Changes to a minibinder against a MarR family regulator

The target was a MarR family transcriptional regulator from Alphaproteobacteria.

Target sequence: MLHEPLHARPDNTPLDMAGLLEILAHNSARPRYAFMVLNLIARAARPNGSAGPDVVQGGALIPLRDWLCDALTPMGHREPGRIALALRVRRDLEAAGSLPAEPEEAERVVEAETRARIRTSSKTNISRAVSDLVRAGMIVRHYQGYRVDHHNRGAQRQAVYTLTPVARRLLQPHSPPATVAPPMRQASLPFG

Starting binder: DDDDDEYFDILFRELRKALKRGDTKEAAELFRILFFDTDDDDSDITWFFREIFQRFFGFFPEQ

This is the structural model for those sequences.
């Protein structure tokens, strides 16, 4: 039935933001989250389009996946959602008899467990989003280029995410990596 | 947690619909809700989405 041939395939058709949102809606059950992950990968990517396996933040190397989790925490757990999660954590700890009686210690335990749950959920959500983005043709996953440790060294956390050319054109045009580009614009004409 | 995700995914789909109809005003409003409805200024992602908004709509989200 799908014999409606589309035009030339994506190598000649520029992707705009509306097209990106449509592709994500078709390829992800959580398209907003996939959109956020894609844009964070693009922010962490070098000019050649590759992000990871580590990101430099504050002078330290942080694994790309951990950096993604930390960056997404404010967007996924805004004030109401974080408060609701912390309340549930507190009730779970009370029910399990694991909540300390001393109030400051109890608060630290609740905060630590809340953060641990956010991290666990975020890692699962990020893995799903990355798979969706690969399926959508936005990124390619690599294992760190050409590192060949065919012995059982056990280090398998070396994923590199590379933006495809279509994604790079939309998310990394020719702009410098800095956000201090000249912001002087008064667009007078919307498209609609 | 999942409740918030459900609401945002609905709004994301409404954003897609607004863009398909060319309703730029509604699309910009939905984009603001999806990515700028927060008081937390600690997030690098908020500054990033401000740049994306300006690139996509041609004006800043505060306007």

All structures and binding changes came from a model that predicted and scored each variant, and none was measured.

1. D4->S left predicted binding about level with the starting design, which remained the running best. In the binder's first helix, D4 had only grazed target G81, and the serine found no lasting partner. The binder shifted on the target, but the aspartate appeared to have contributed little.

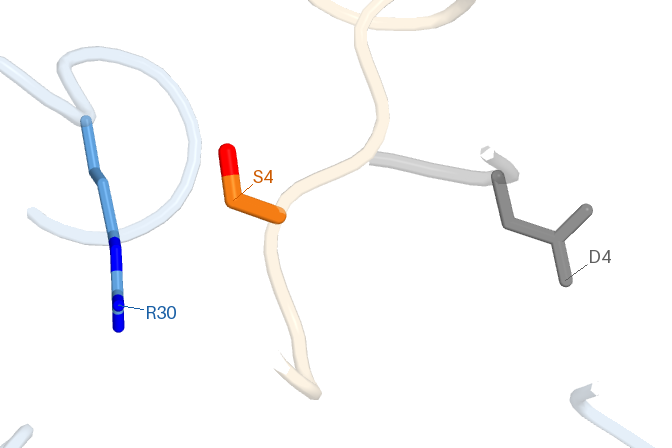
D4->S near target R30, with the old binder overlaid on the new pose, the old side chain gray, the new one orange and the target blue. Throughout, dashed lines are the polar contacts of just the one model drawn; the description keeps to bonds found in a majority of the models.

2. R13->K + T38->A + I45->T made no clear difference to the score. Neither K13 nor A38 of the binder held a steady contact. In the third helix, threonine kept the isoleucine's contact with target M75 but lost target L40. The binder repositioned and its D1 gained a salt bridge to target R30, so small gains and losses may have cancelled.

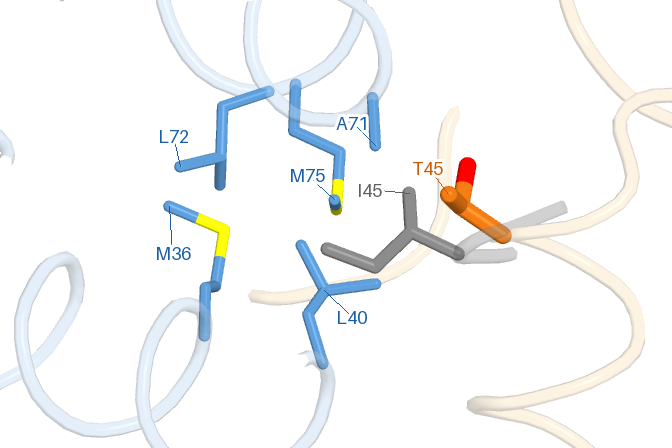
I45->T among target M36, L40, A71, L72 and M75.

3. F12->Q was less likely to bind, by the model. From the first helix, the phenylalanine had nestled against target L21, P31, R32 and F35, whereas the mutant could not be placed reliably. A flexible, polar amide was probably a poor substitute for a ring on this largely nonpolar surface.

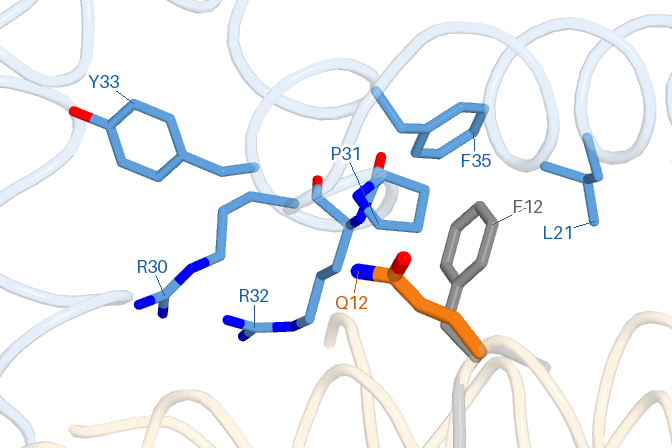
F12->Q overlaid on the earlier pose, near target L21, P31, R32 and F35.

4. F35->L was expected to reduce affinity. Binder F35, in the second helix, had rested against target R32, F35 and M36, and with leucine no dependable arrangement emerged. Since leucine is also hydrophobic, the site seemed to need the reach or flat face of an aromatic ring.

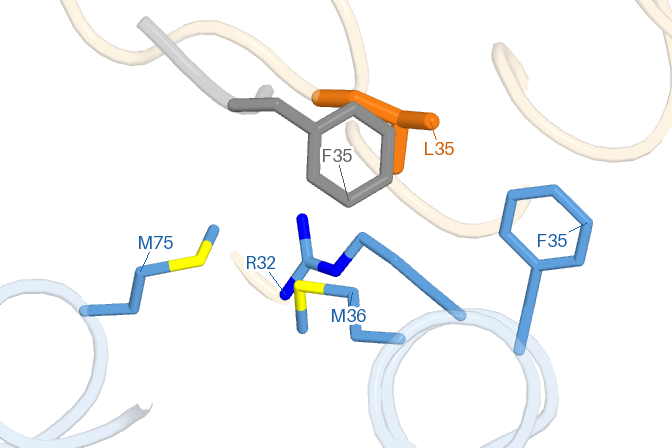
Binder F35->L beside target R32, F35, M36 and M75.

5. F12->L was inferior to the running best by the score. The model was unsure where the binder sat once the ring facing target L21, P31, R32 and F35 was gone. Polarity alone was therefore unlikely to explain the glutamine result, and size and shape probably mattered too.

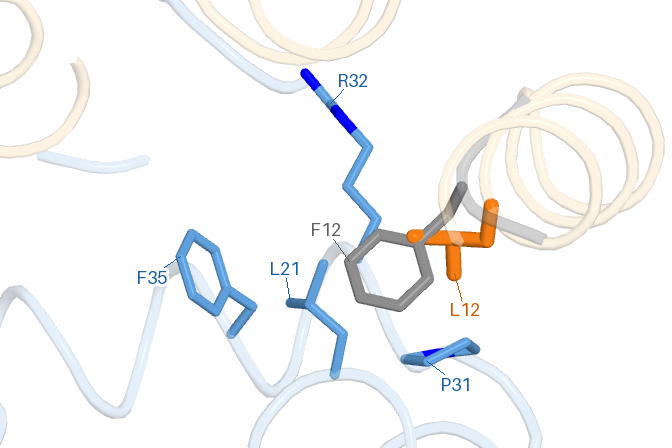
F12->L superimposed on the earlier pose, with target L21, P31, R32 and F35.

6. F12->S lowered the modelled likelihood of binding and left the binder's placement uncertain. Serine was presumably too short to span the surface that the phenylalanine had covered between target L21 and R32.

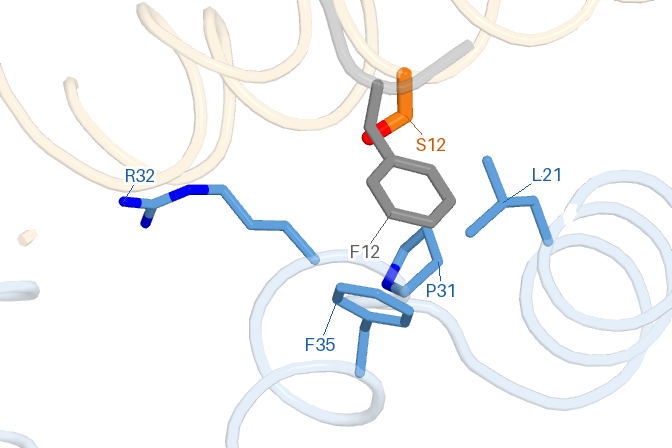
F12->S laid over the earlier pose, among target L21, P31, R32 and F35.

7. I45->W + F48->M + F59->I was expected to leave affinity about unchanged. In a shifted complex, binder position 45 traded target L40 and M75 for Q57, W67, D70 and A71. Binder position 48 kept target R43 and exchanged N39 for L40, while loop position 59 had no steady partner before or after. The third helix seemed able to accommodate quite different hydrophobic shapes.

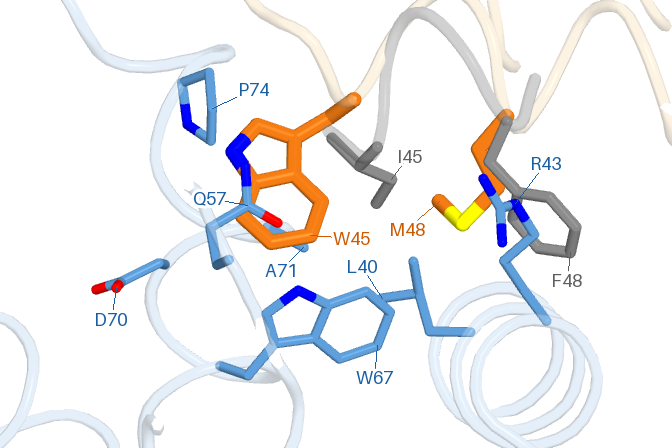
I45->W + F48->M with target L40, R43, Q57, W67, D70 and A71.

8. F12->Y + F35->Y + S43->P scored about the same as the running best. Both tyrosines retained most or all of the old ring contacts and added hydrogen bonds to the target backbone, binder Y12 at L21 and binder Y35 at R32. The loop proline lost the serine's contact with target P74, and the binder moved. Keeping the rings appeared tolerable, though the separate effects could not be resolved.

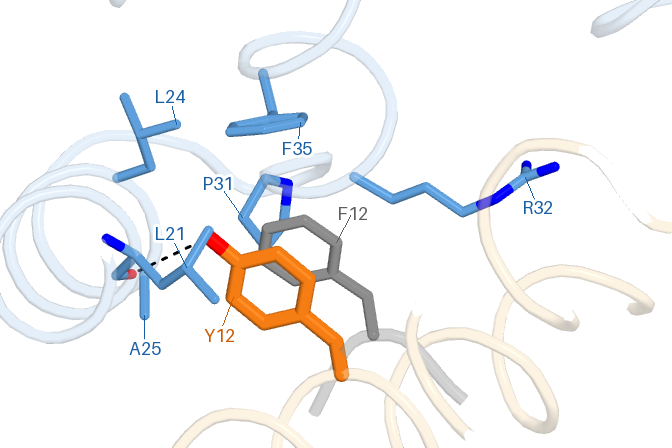
F12->Y amid target L21, L24, A25, P31, R32 and F35.

9. With D9->M + F12->L + R16->Y, the model judged binding less likely and found no convincing complex. These first-helix changes removed the charges that paired binder D9 with target R30 and binder R16 with target E22. Because F12->L had been unfavorable alone, the decline could not be pinned on the lost salt bridges.

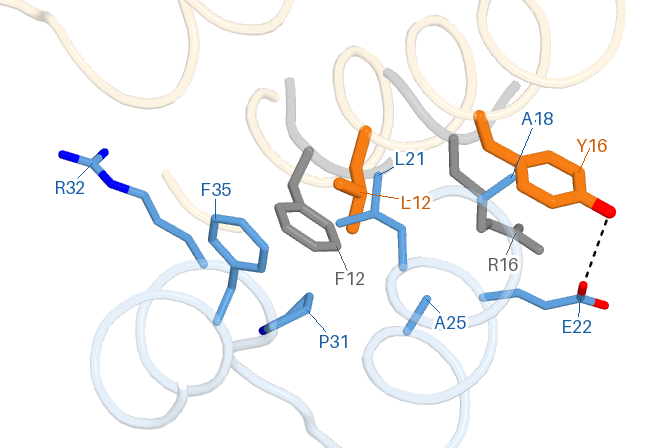
F12->L + R16->Y near target L21, E22, A25, P31 and R32.

10. F8->W + D41->Y was far superior by the score and became the running best. In the first helix, F8 had leaned on target R32, and the larger tryptophan reached target R78 as well, plausibly because a broad indole ring suits the flat, charged ends of arginines. Binder loop position 41 had no steady contact as either residue. As the complex adjusted, binder R16 moved its packing from target E22 to A25. The contacts pointed toward the tryptophan, but neither change was tested alone.

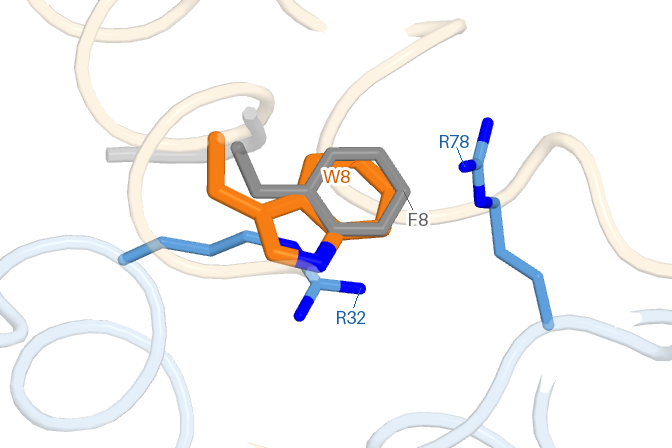
F8->W beside target R32 and R78.

11. E51->I + I52->L was expected to weaken affinity and was dropped. Binder E51, in the third helix, had formed a salt bridge with target R43, whereas the isoleucine merely brushed target V180. Binder L52 still lay against target N39, but binder R55 lost a hydrogen bond to the backbone of target L171. Losing these polar interactions may have outweighed a new contact between binder I45 and target L40.

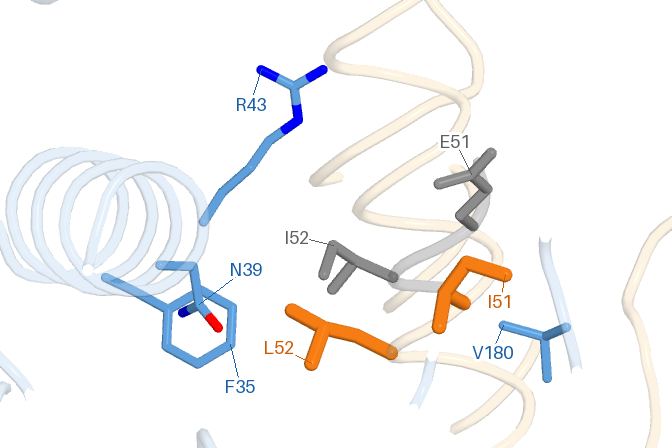
E51->I + I52->L with target F35, N39, R43 and V180.

12. F12->Y, this time alone, was expected to enhance affinity and was carried forward. The ring stayed against target L21, P31 and R32, added A25, and gained a hydrogen bond to the backbone of L21. Tyrosine probably suited the site by offering a hydroxyl without giving up aromatic packing. Binder Y7 and W8 also met target P80, and binder D4 hydrogen-bonded to the backbone of target G81. In mutant 8, the companion changes or the different parent may have masked this benefit.

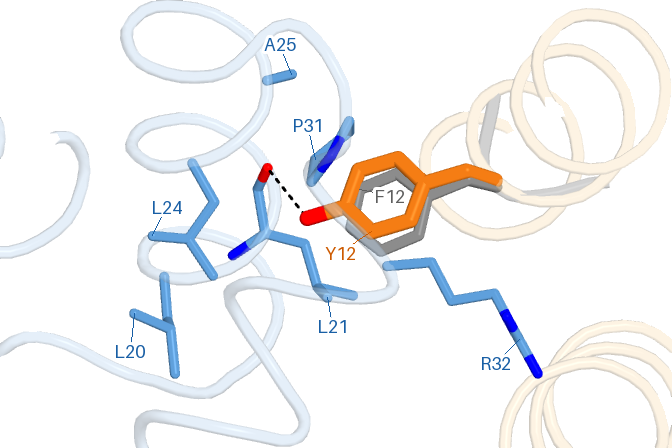
F12->Y surrounded by target L20, L21, L24, A25, P31 and R32.

13. D5->Q + R13->K + S43->P was about as likely to bind as the running best, by the model, and was not kept. The neutral glutamine gave up the first-helix aspartate's salt bridge to target R30, while binder positions 13 and 43 remained without steady partners. The binder resettled, losing its contacts with target P80 and G81 as its loop residues 40 to 42 engaged target T73 and M75, perhaps an even trade.

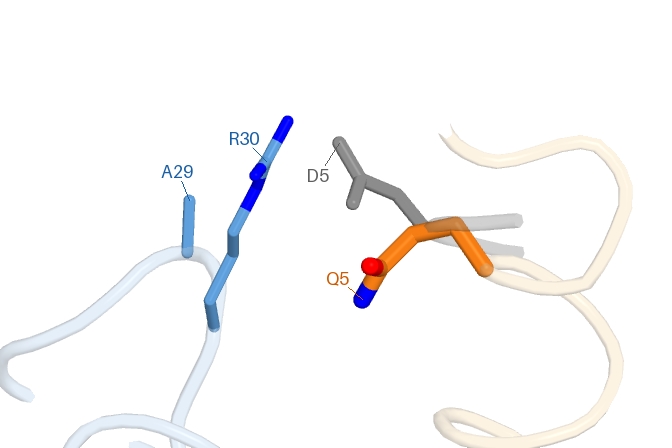
D5->Q next to target A29 and R30.

14. L19->F + F35->I was far less likely to bind, by the model, which could not settle on a placement. Binder L19, in the first helix, had touched target A18, where a phenylalanine may have been too bulky. Isoleucine removed the ring facing target R32, F35 and M36, as leucine had in mutant 4. Either change, or both, could have driven the large decline.

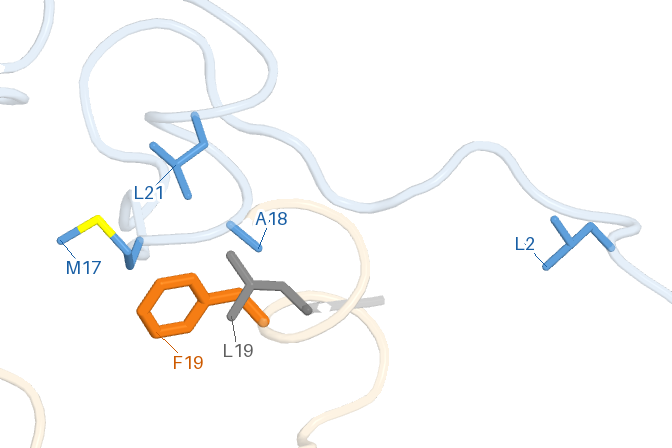
L19->F near target L2, M17, A18 and L21.

15. F48->A + F49->M + I52->T proved superior by the score, and all three third-helix changes joined the running best. Despite its size, binder A48 still contacted target N39, L40 and R43, and binder M49 retained target F35, M36 and N39. Threonine replaced nonpolar contact with a hydrogen bond to the amide-bearing target N39. Binder D44 gained hydrogen bonds to target Q57 and W67, although the salt bridge from binder R16 to target E22 was among the losses. Slimmer side chains may have let the helix seat more snugly, but no single change could be credited.

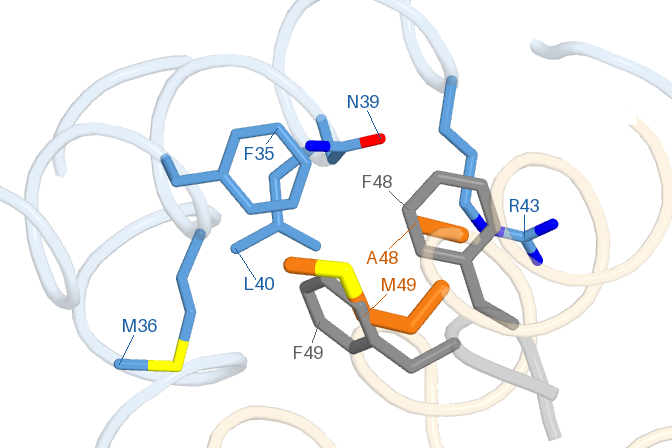
F48->A + F49->M against target F35, M36, N39, L40 and R43.

16. Expected affinity hardly moved with D37->R, and the running best stood. The binder's loop aspartate had formed a salt bridge with target R78, and the arginine instead hydrogen-bonded to the backbone of target T73. That bond, with a salt bridge from binder E51 to target R43 in the shifted complex, may have compensated for the charge reversal.

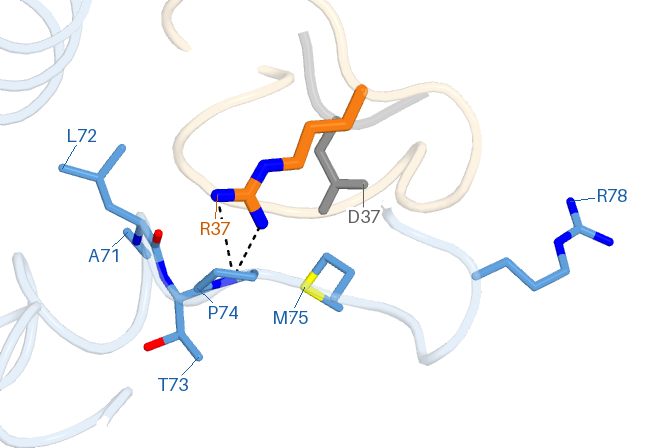
D37->R alongside target T73, P74, M75 and R78.

17. L34->N was neither clearly superior nor inferior by the score and was not retained. This second-helix position lost its packing against target R32 but kept its backbone hydrogen bond to that residue, which suggested that the side chain mattered little. Binder E51 again paired with target R43.

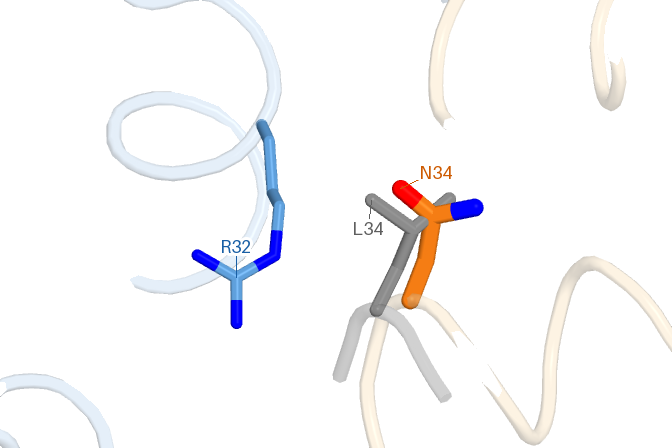
L34->N beside target R32.

18. Y12->D + A48->Q + T52->N was expected to reduce affinity sharply, and no trustworthy complex was predicted. Aspartate put a short, charged group where the ring had met target L21, P31 and R32, in keeping with the earlier declines whenever binder position 12 lost its ring. The other two changes might also have crowded target N39, but their share was unknown.

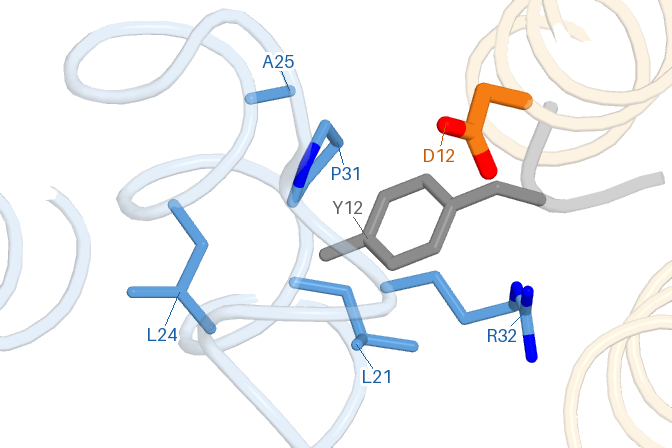
Y12->D among target L21, L24, A25, P31 and R32.

The best design overall was mutant 15, which carried F8->W + F12->Y + D41->Y + F48->A + F49->M + I52->T. By the model, it was far more likely to bind than the starting design, and its interface was predicted with confidence.

Final binder: DDDDDEYWDILYRELRKALKRGDTKEAAELFRILFFDTDDYDSDITWAMRETFQRFFGFFPEQ

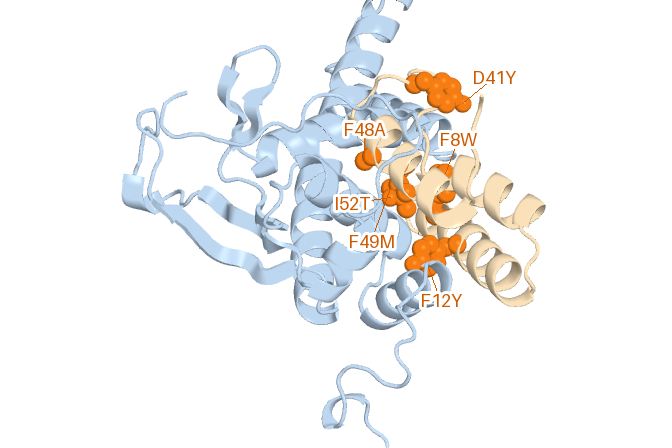
The whole final complex, with the target pale blue, the binder pale orange and the side chains that differ from the start as orange spheres.

The predictions favored a group of binder aromatic rings around target R32. Binder position 12 needed a ring, with tyrosine preferred, probably for its hydrogen bond to the backbone of target L21. Binder position 35, facing target R32, F35 and M36, favored phenylalanine and appeared to tolerate tyrosine. Tryptophan at binder position 8, which finally lay against target R32, E79 and P80, arrived with Y41 in the largest predicted gain.

Along target M36, N39, L40 and R43, the predictions favored a slimmer third helix, combining a small A48, a flexible nonpolar M49 and a hydrogen-bonding T52. Binder acids complemented the target's arginines, as D5 did with R30, D37 with R78 and D44 with R43, although the first two could be replaced at little predicted cost. The main thing to avoid was a nonaromatic residue, even a hydrophobic one, at binder position 12 or 35. The predictions also argued, less specifically, against E51->I + I52->L opposite target R43 and N39.